# Mutating a minibinder against the RelE toxin

The target is RelE from Lentilactobacillus, the toxin of a toxin–antitoxin addiction module.

Target sequence: MDSQYQLVYFKEARDEYNQLDGSQLKIVNKGLNRIKAYGMTAGKQLSGNLKDCREIKHRKLGLRIIFRQDKRSIQIIQIISIGRRADKKVFKQAQTRIKKHHH

Starting 94-residue binder: GILNLFADYLEKQGVDVSKYSDLIYDIMFDAVLDAFYINELEEVIEDLRDLFEQLGVPLTEENEKFIGEVAEKIFKRAKKLGEYNEEEFEAVLQ

Folding the sequences together gives this model.
């Protein structure tokens, strides 16, 4: 089955993706592929100021992917932030990036 | 505080808490984040279960009860949080 959704990356998320090591990259790619196939239902609903966003989490490696559906096109999903556990600010960074992009 | 209560419990289970202090803190901070941003008690419980598993501590009935009690304390305190503030989120564990 072909992908149902297209991913677009916030610049900051692309930078984070490019810094992943091999084991992190494998896990993040698996999560991104689930988003391509299933869209927003691939992740868990976030609350509060991030209620339009969802996350995919890998607990053992401490990785999170924050994403939301594009407001103009239902087939496009924005990858906002890719965070590691030691980066305590993944959700705050997502909020900040959303404000900057206005999309 | 909650962090000290949890660390003391782990020492009783044979964990070298000083060796794993960063992991313990990081996962418990993740639990605070999940309590606030996901707002589901079960996510907090799963974070604490994951910590036990990573430390090699078995998930006995007694250990599960302890995990549940700590998770509920974290979850209840997190309901008082407003916006992200690292010091206030850390204070949940104190």
């Amino acid at each position: 089955m072909d992908s149902q959704y297209q991913l677009v990356y916030f610049k900051e998320a692309r930078d984070e993706y490019n810094q992943l090591d091999g084991s992190q990259l494998k896990i993040v790619n698996k999560g991104l592929n689930r988003i391509k196939a299933y869209g927003m239902t691939a992740g868990k609903q976030l609350s509060g100021n991030l209620k339009d966003c969802r996350e995919i989490k890998h607990r053992k490696l401490g990785l999170r992917i924050i994403f939301r559906q594009d407001k103009r096109s239902i087939q496009i999903i924005q990858i906002i932030s890719i965070g590691r556990r030691a980066d305590k600010k993944v959700f705050k960074q997502a909020q900040t990036r959303i404000k900057k992009h206005h999309h | 505080g909650i962090l000290n209560l949890f660390a003391d419990y782990l020492e009783k289970q044979g964990v070298d808490v000083s060796k794993y202090s960063d992991l313990i803190y990081d996962i418990m901070f993740d639990a605070v984040l999940d309590a606030f941003y996901i707002n589901e008690l079960e996510e907090v419980i799963e974070d604490l279960r994951d910590l036990f598993e990573q430390l090699g501590v078995p998930l006995t009935e007694e250990n599960e009860k302890f995990i549940g009690e700590v998770a509920e304390k974290i979850f209840k305190r997190a309901k008082k949080l407003g916006e992200y503030n690292e010091e206030e989120f850390e204070a949940v564990l104190q």

The target's site is rich in basic residues: Lys44, Arg59, Lys60, Arg85 and Lys88 in loops, Lys57 and Arg64 on strands, and Lys92 in a helix. Leu46, Leu50 and Phe91 offer nonpolar surface. The binder meets this site mainly through its second and third helices.

All structures and binding outcomes here are model predictions, and experiments could disagree.

## Ile27Glu/Glu86Asp

Against the starting design, Ile27Glu/Glu86Asp is predicted to bind much more weakly. Originally, Ile27 rests against target Arg85 and Glu86 forms a salt bridge with target Lys88. The variant has no reliable placement, so neither mutation can be singled out.

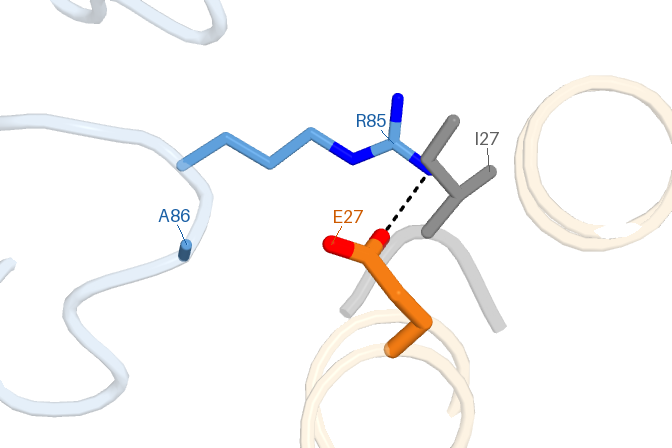
Ile27Glu near target Arg85 and Ala86, with the old side chain gray, the new one orange and target residues blue. These views use one predicted model apiece and draw its polar contacts as dashes; the text goes by what most predictions agree on, which may be fewer bonds.

## Ile27Asp/Asp50Glu

Ile27Asp/Asp50Glu is computed to bind far more loosely than the starting design. Ile27 and Asp50 lie against target Arg85 and Arg59, respectively, but the variant's position is uncertain. Both pairs so far make position 27 acidic, hinting that its nonpolar character matters.

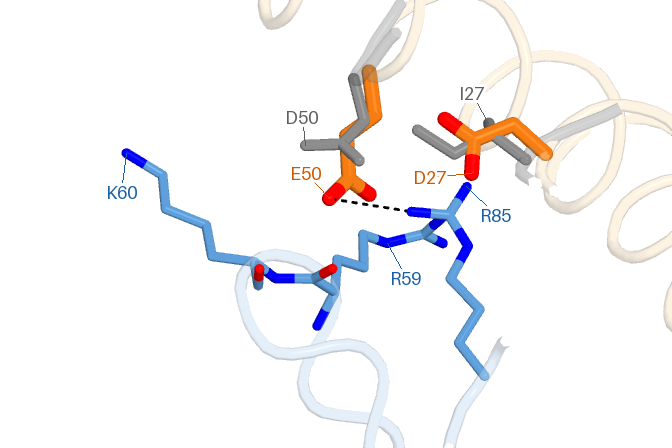
Asp50Glu and Ile27Asp with target Arg59, Lys60 and Arg85.

## Ile38Ala/Tyr84Val

With Ile38Ala/Tyr84Val, predicted binding is weaker than at the start. Ile38 in helix 2 leans on target Lys44, and loop residue Tyr84 on target Lys92. Their smaller replacements only graze the target, so lost packing at either position could be responsible.

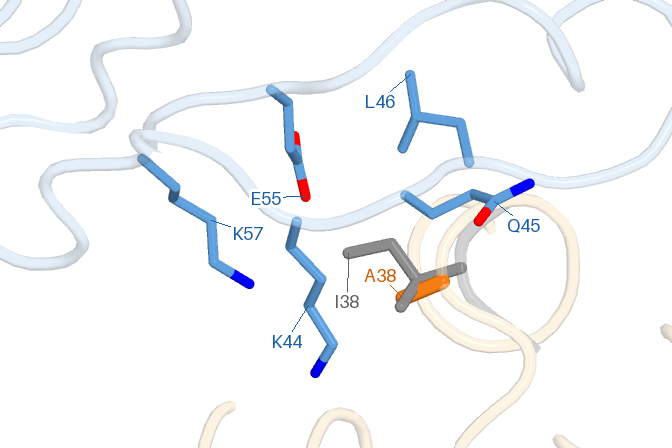
Ile38Ala with target Lys44, Gln45, Leu46, Glu55 and Lys57.

## Asp26Asn/Glu46Lys

Compared with the starting design, Asp26Asn/Glu46Lys has much lower predicted affinity. Asn26 keeps the contact with target Arg85, while Lys46 puts a positive charge beside target Arg59. Binder Glu86 also loses its salt bridge. Both mutations make the binder less negative, which probably suits this basic site poorly.

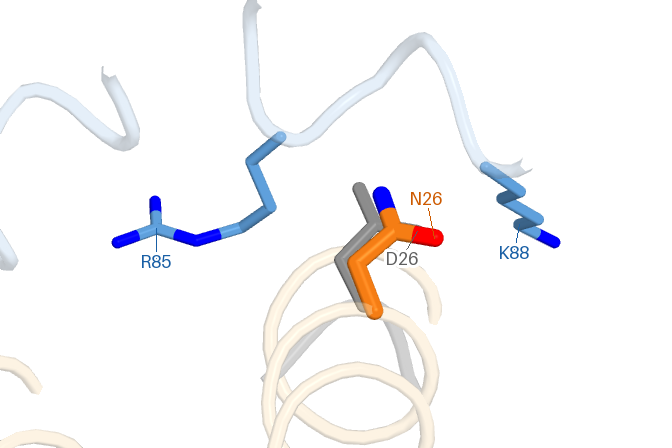
Asp26Asn with target Arg85 and Lys88.

## Leu33Phe

Leu33Phe is expected to bind far more loosely than the starting design. In helix 2, Leu33 sits against target Phe91. Phe33 also reaches target Arg64, but binder Tyr37 loses its contact with Phe91, and packing against target Lys44 and Lys92 disappears. Despite some new contacts, the ring seems to crowd the interface.

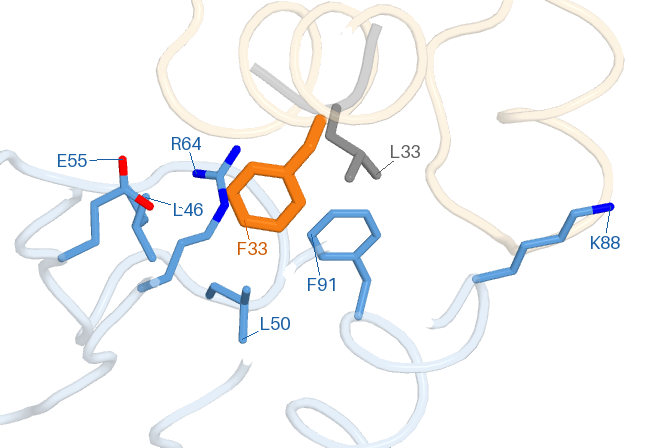
Leu33Phe with target Leu46, Leu50, Glu55, Arg64, Lys88 and Phe91.

## Glu86Ser

With Glu86Ser, the modelled interaction is weaker than at the start. Glu86 in helix 5 pairs with target Lys88, whereas the short, neutral serine makes no lasting contact. Losing that charge plausibly explains the decline.

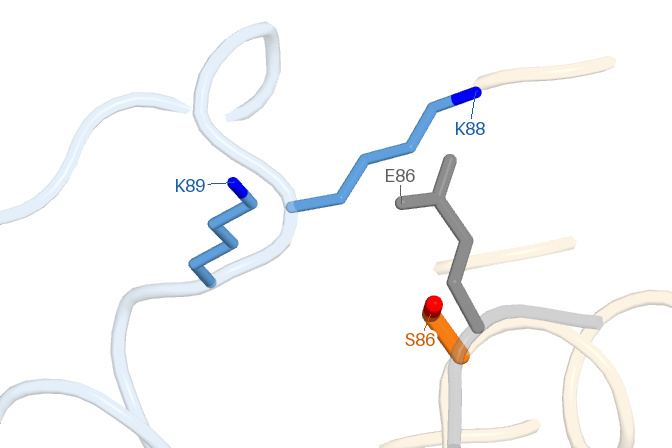
Glu86Ser with target Lys88 and Lys89.

## Glu43Asp

Relative to the starting design, Glu43Asp is predicted to bind more weakly. From helix 3, Glu43 forms salt bridges with target Lys44, Lys57 and Arg59. Aspartate, one methylene shorter, misses Lys57, and binder Glu40 and Glu86 lose their bridges too. Reach appears to matter alongside charge.

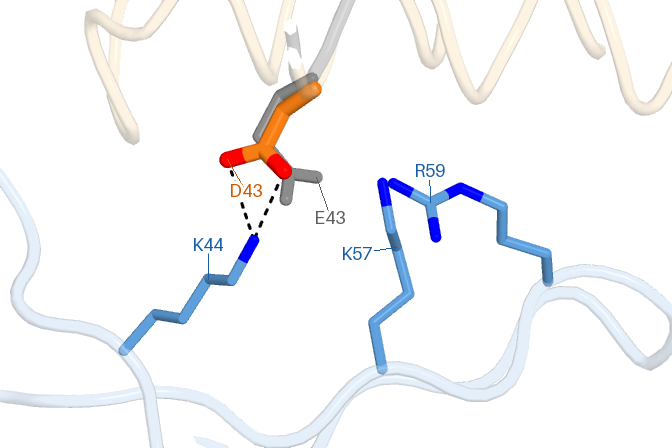
Glu43Asp with target Lys44, Lys57 and Arg59.

## Tyr37Pro/Glu40Gln

Tyr37Pro/Glu40Gln is expected to bind far more loosely than the starting design. Tyr37 makes backbone hydrogen bonds with target Ser47 and contacts target Leu50 and Phe91, while Glu40 pairs with target Lys44. Proline lacks a backbone NH and glutamine lacks the charge. Either could matter, but the variant cannot be placed reliably.

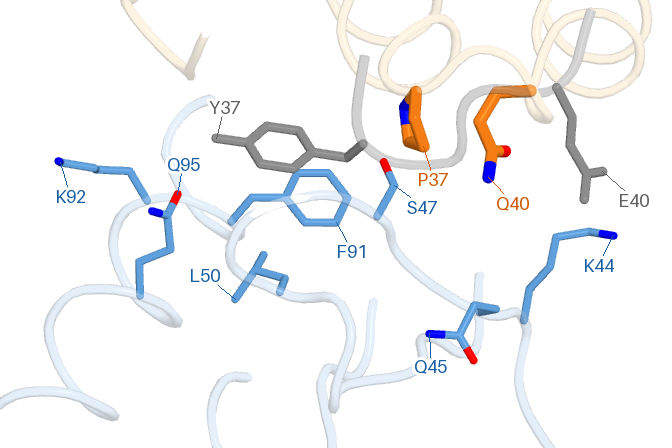
Tyr37Pro/Glu40Gln laid onto the earlier design's pose, with target Lys44, Gln45, Ser47, Leu50, Phe91, Lys92 and Gln95.

## Tyr25Phe

With Tyr25Phe, predicted binding is about as strong as at the start. Phenylalanine gives up the hydrogen bond to target Lys88 but still lies against it, suggesting the hydroxyl is dispensable. The starting design remains the best design so far.

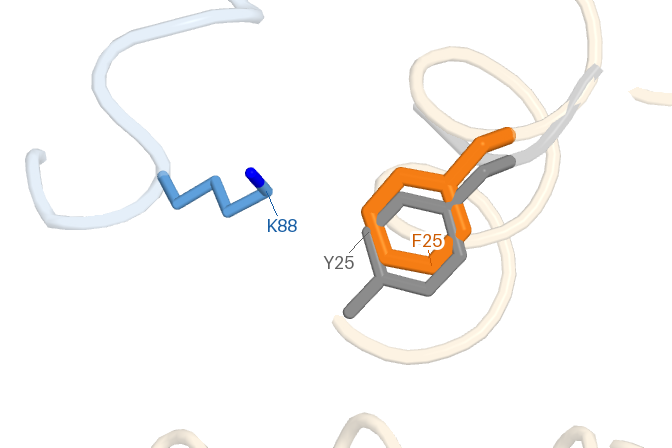
Tyr25Phe beside target Lys88.

## Asp50Phe

Against the starting design, Asp50Phe is predicted to bind more tightly. Asp50 in helix 3 touches target Arg59 without forming a salt bridge. Phe50 contacts both Arg59 and Lys60, whose long side chains can lie along an aromatic ring. That packing apparently outweighs the loss of binder Glu86's salt bridge. This becomes the best design so far.

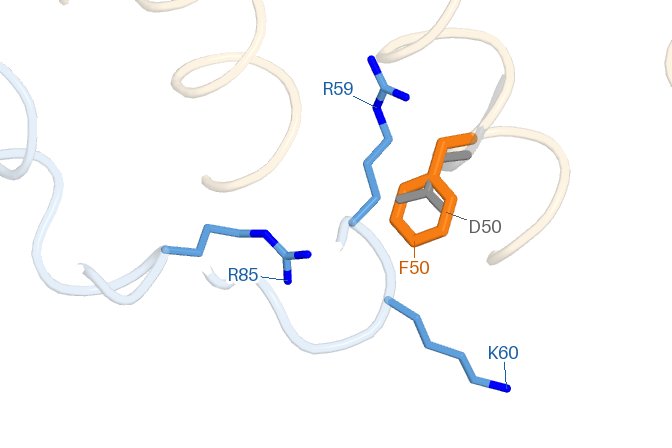
Asp50Phe with target Arg59, Lys60 and Arg85.

## Phe50Tyr

Phe50Tyr is computed to bind more loosely than the best design so far. Tyrosine keeps target Arg59 but loses Lys60, although binder Glu46 gains a bridge to Arg59. The hydroxyl may shift the ring away from its broader contact, and Phe50 stays.

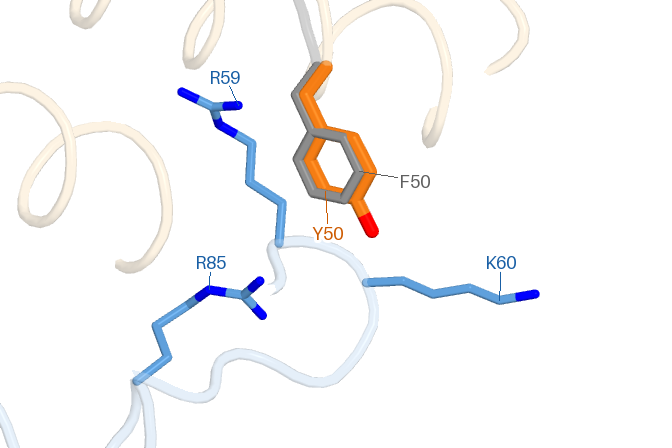
Phe50Tyr with target Arg59, Lys60 and Arg85.

## Tyr25Asp

With Tyr25Asp, predicted binding is much weaker than in the best design so far. Tyr25 rests on target Lys88, while aspartate makes no persistent contact despite its complementary charge. Binder Tyr84 also leaves target Lys92. Since phenylalanine is tolerated, the ring is probably what counts.

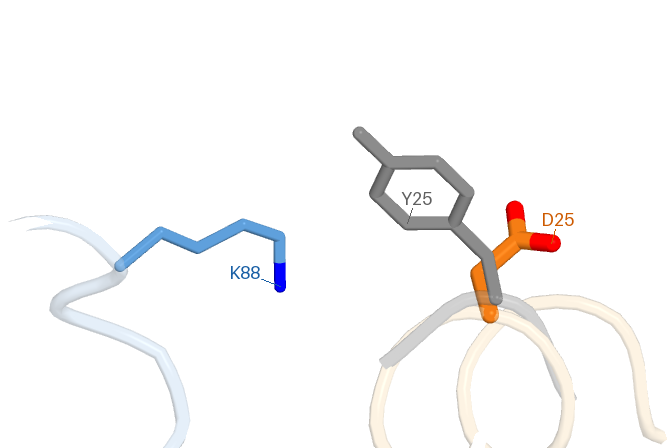
Tyr25Asp beside target Lys88.

## Glu43Asp with Phe50 present

Compared with the best design so far, Glu43Asp has much lower predicted affinity. Of Glu43's three target partners, Asp43 retains only Lys44, losing Lys57 and Arg59. Binder Glu46 picks up Arg59, apparently without compensating. Again, aspartate seems too short.

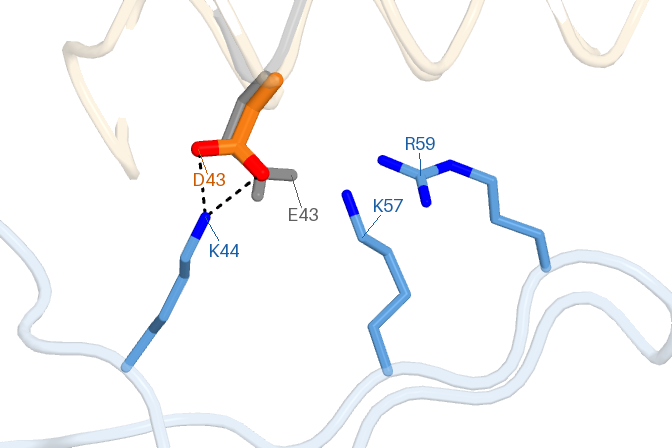
Glu43Asp with target Lys44, Lys57 and Arg59.

## Ile38His/Val44Ala

Ile38His/Val44Ala is expected to bind more tightly than the best design so far. Ile38 contacts target Lys44 and Glu55. His38 keeps both, reaches Leu46, and hydrogen-bonds to Glu55 and the Gln45 backbone. Binder Glu46 gains a bridge to target Arg59, while Asp47 loses one to target Lys57.

Binder position 44 makes no sustained target contact before or after. Histidine's polar ring is therefore the likelier contributor, though neither mutation is tested alone. Both are carried forward with Phe50.

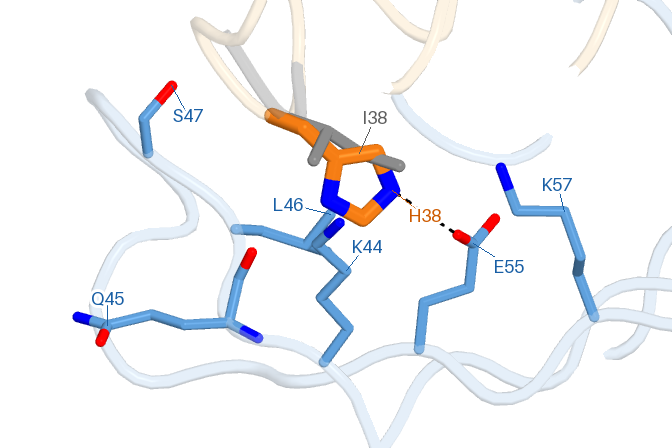
Ile38His with target Lys44, Gln45, Leu46, Ser47, Glu55 and Lys57.

## Leu33Tyr/Asp47Glu

With Leu33Tyr/Asp47Glu, the modelled interaction is much weaker than in the best design so far. Tyr33 keeps target Phe91, adds Arg64 and hydrogen-bonds to Glu55. Glu47 bridges target Lys57 as well as Arg59. However, binder His38 loses target Gln45 and Leu46. Crowding at position 33 would echo Leu33Phe, although Glu47 may contribute.

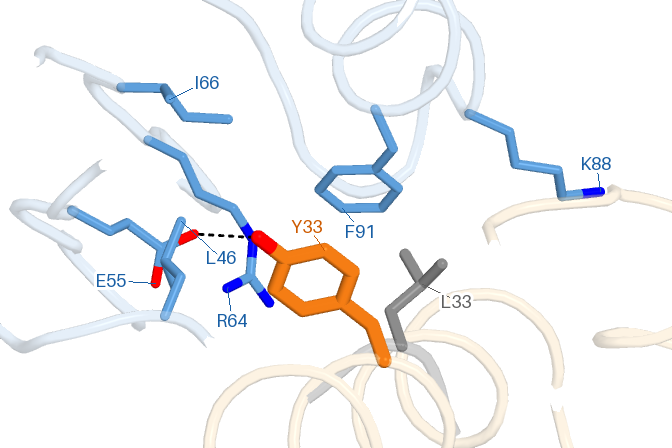
Leu33Tyr with target Leu46, Glu55, Arg64, Ile66, Lys88 and Phe91.

## Tyr37Phe/Asp47Asn

Against the best design so far, Tyr37Phe/Asp47Asn is predicted to bind much more weakly. Phe37 preserves the contacts with target Ser47, Leu50 and Phe91. Neutral Asn47 only brushes target Arg59, where Asp47 forms a salt bridge. The missing charge is a plausible cause, but the missing hydroxyl cannot be excluded.

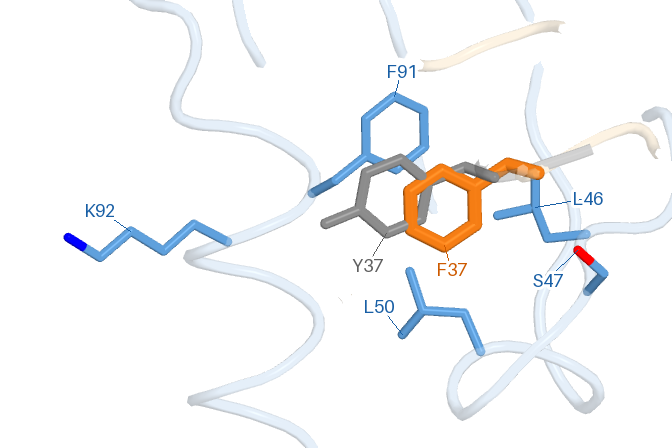
Tyr37Phe with target Leu46, Ser47, Leu50, Phe91 and Lys92.

## Phe29Trp

Phe29Trp is expected to bind more loosely than the best design so far. Both rings lie against target Lys88, so the larger one gains no partner. Binder Glu46 loses its bridge to target Arg59, but the contacts offer no clear explanation.

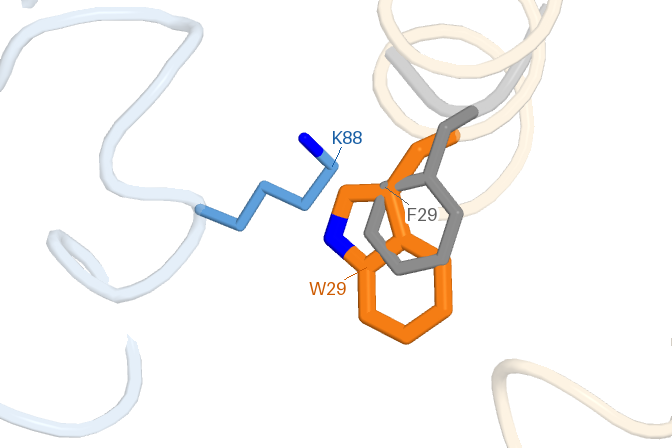
Phe29Trp beside target Lys88.

## What the predictions favor

The best design overall carries Ile38His/Val44Ala/Asp50Phe. Its predicted binding is far stronger than the starting design's, with a confidently modelled interface.

Final sequence: GILNLFADYLEKQGVDVSKYSDLIYDIMFDAVLDAFYHNELEEAIEDLRFLFEQLGVPLTEENEKFIGEVAEKIFKRAKKLGEYNEEEFEAVLQ

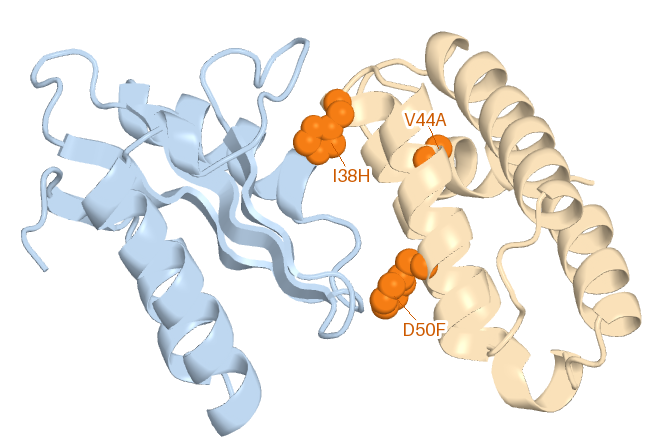
The final complex, with the target pale blue, the binder pale orange and side chains that differ from the start as orange spheres.

The predictions favor an acidic binder face with closely fitted packing. Binder Glu43 spans target Lys44, Lys57 and Arg59, supported by Glu40, Glu46 and Asp47. Binder Asp30 and Asp34, never mutated here, pair with target Arg64, and with Arg85 and Lys57, respectively.

Around these charges, the favored binder residues are leucine at 33 against target Phe91, tyrosine at 37 with its backbone bonded to target Ser47, and phenylalanine at 50 across target Arg59 and Lys60. Position 25 suits an aromatic ring and 29 prefers phenylalanine to tryptophan. Histidine at 38, tested only with Ala44, combines packing with hydrogen bonds.

The predictions disfavor shortening Glu43, placing an aromatic ring at 33 and adding a hydroxyl to Phe50. Paired mutations also caution against proline at 37, shrinking 38 and 84, and removing acids near target Arg59 that can form salt bridges. Even against this basic target, replacing nonpolar packing with an acid fares poorly at 25 and possibly at 27.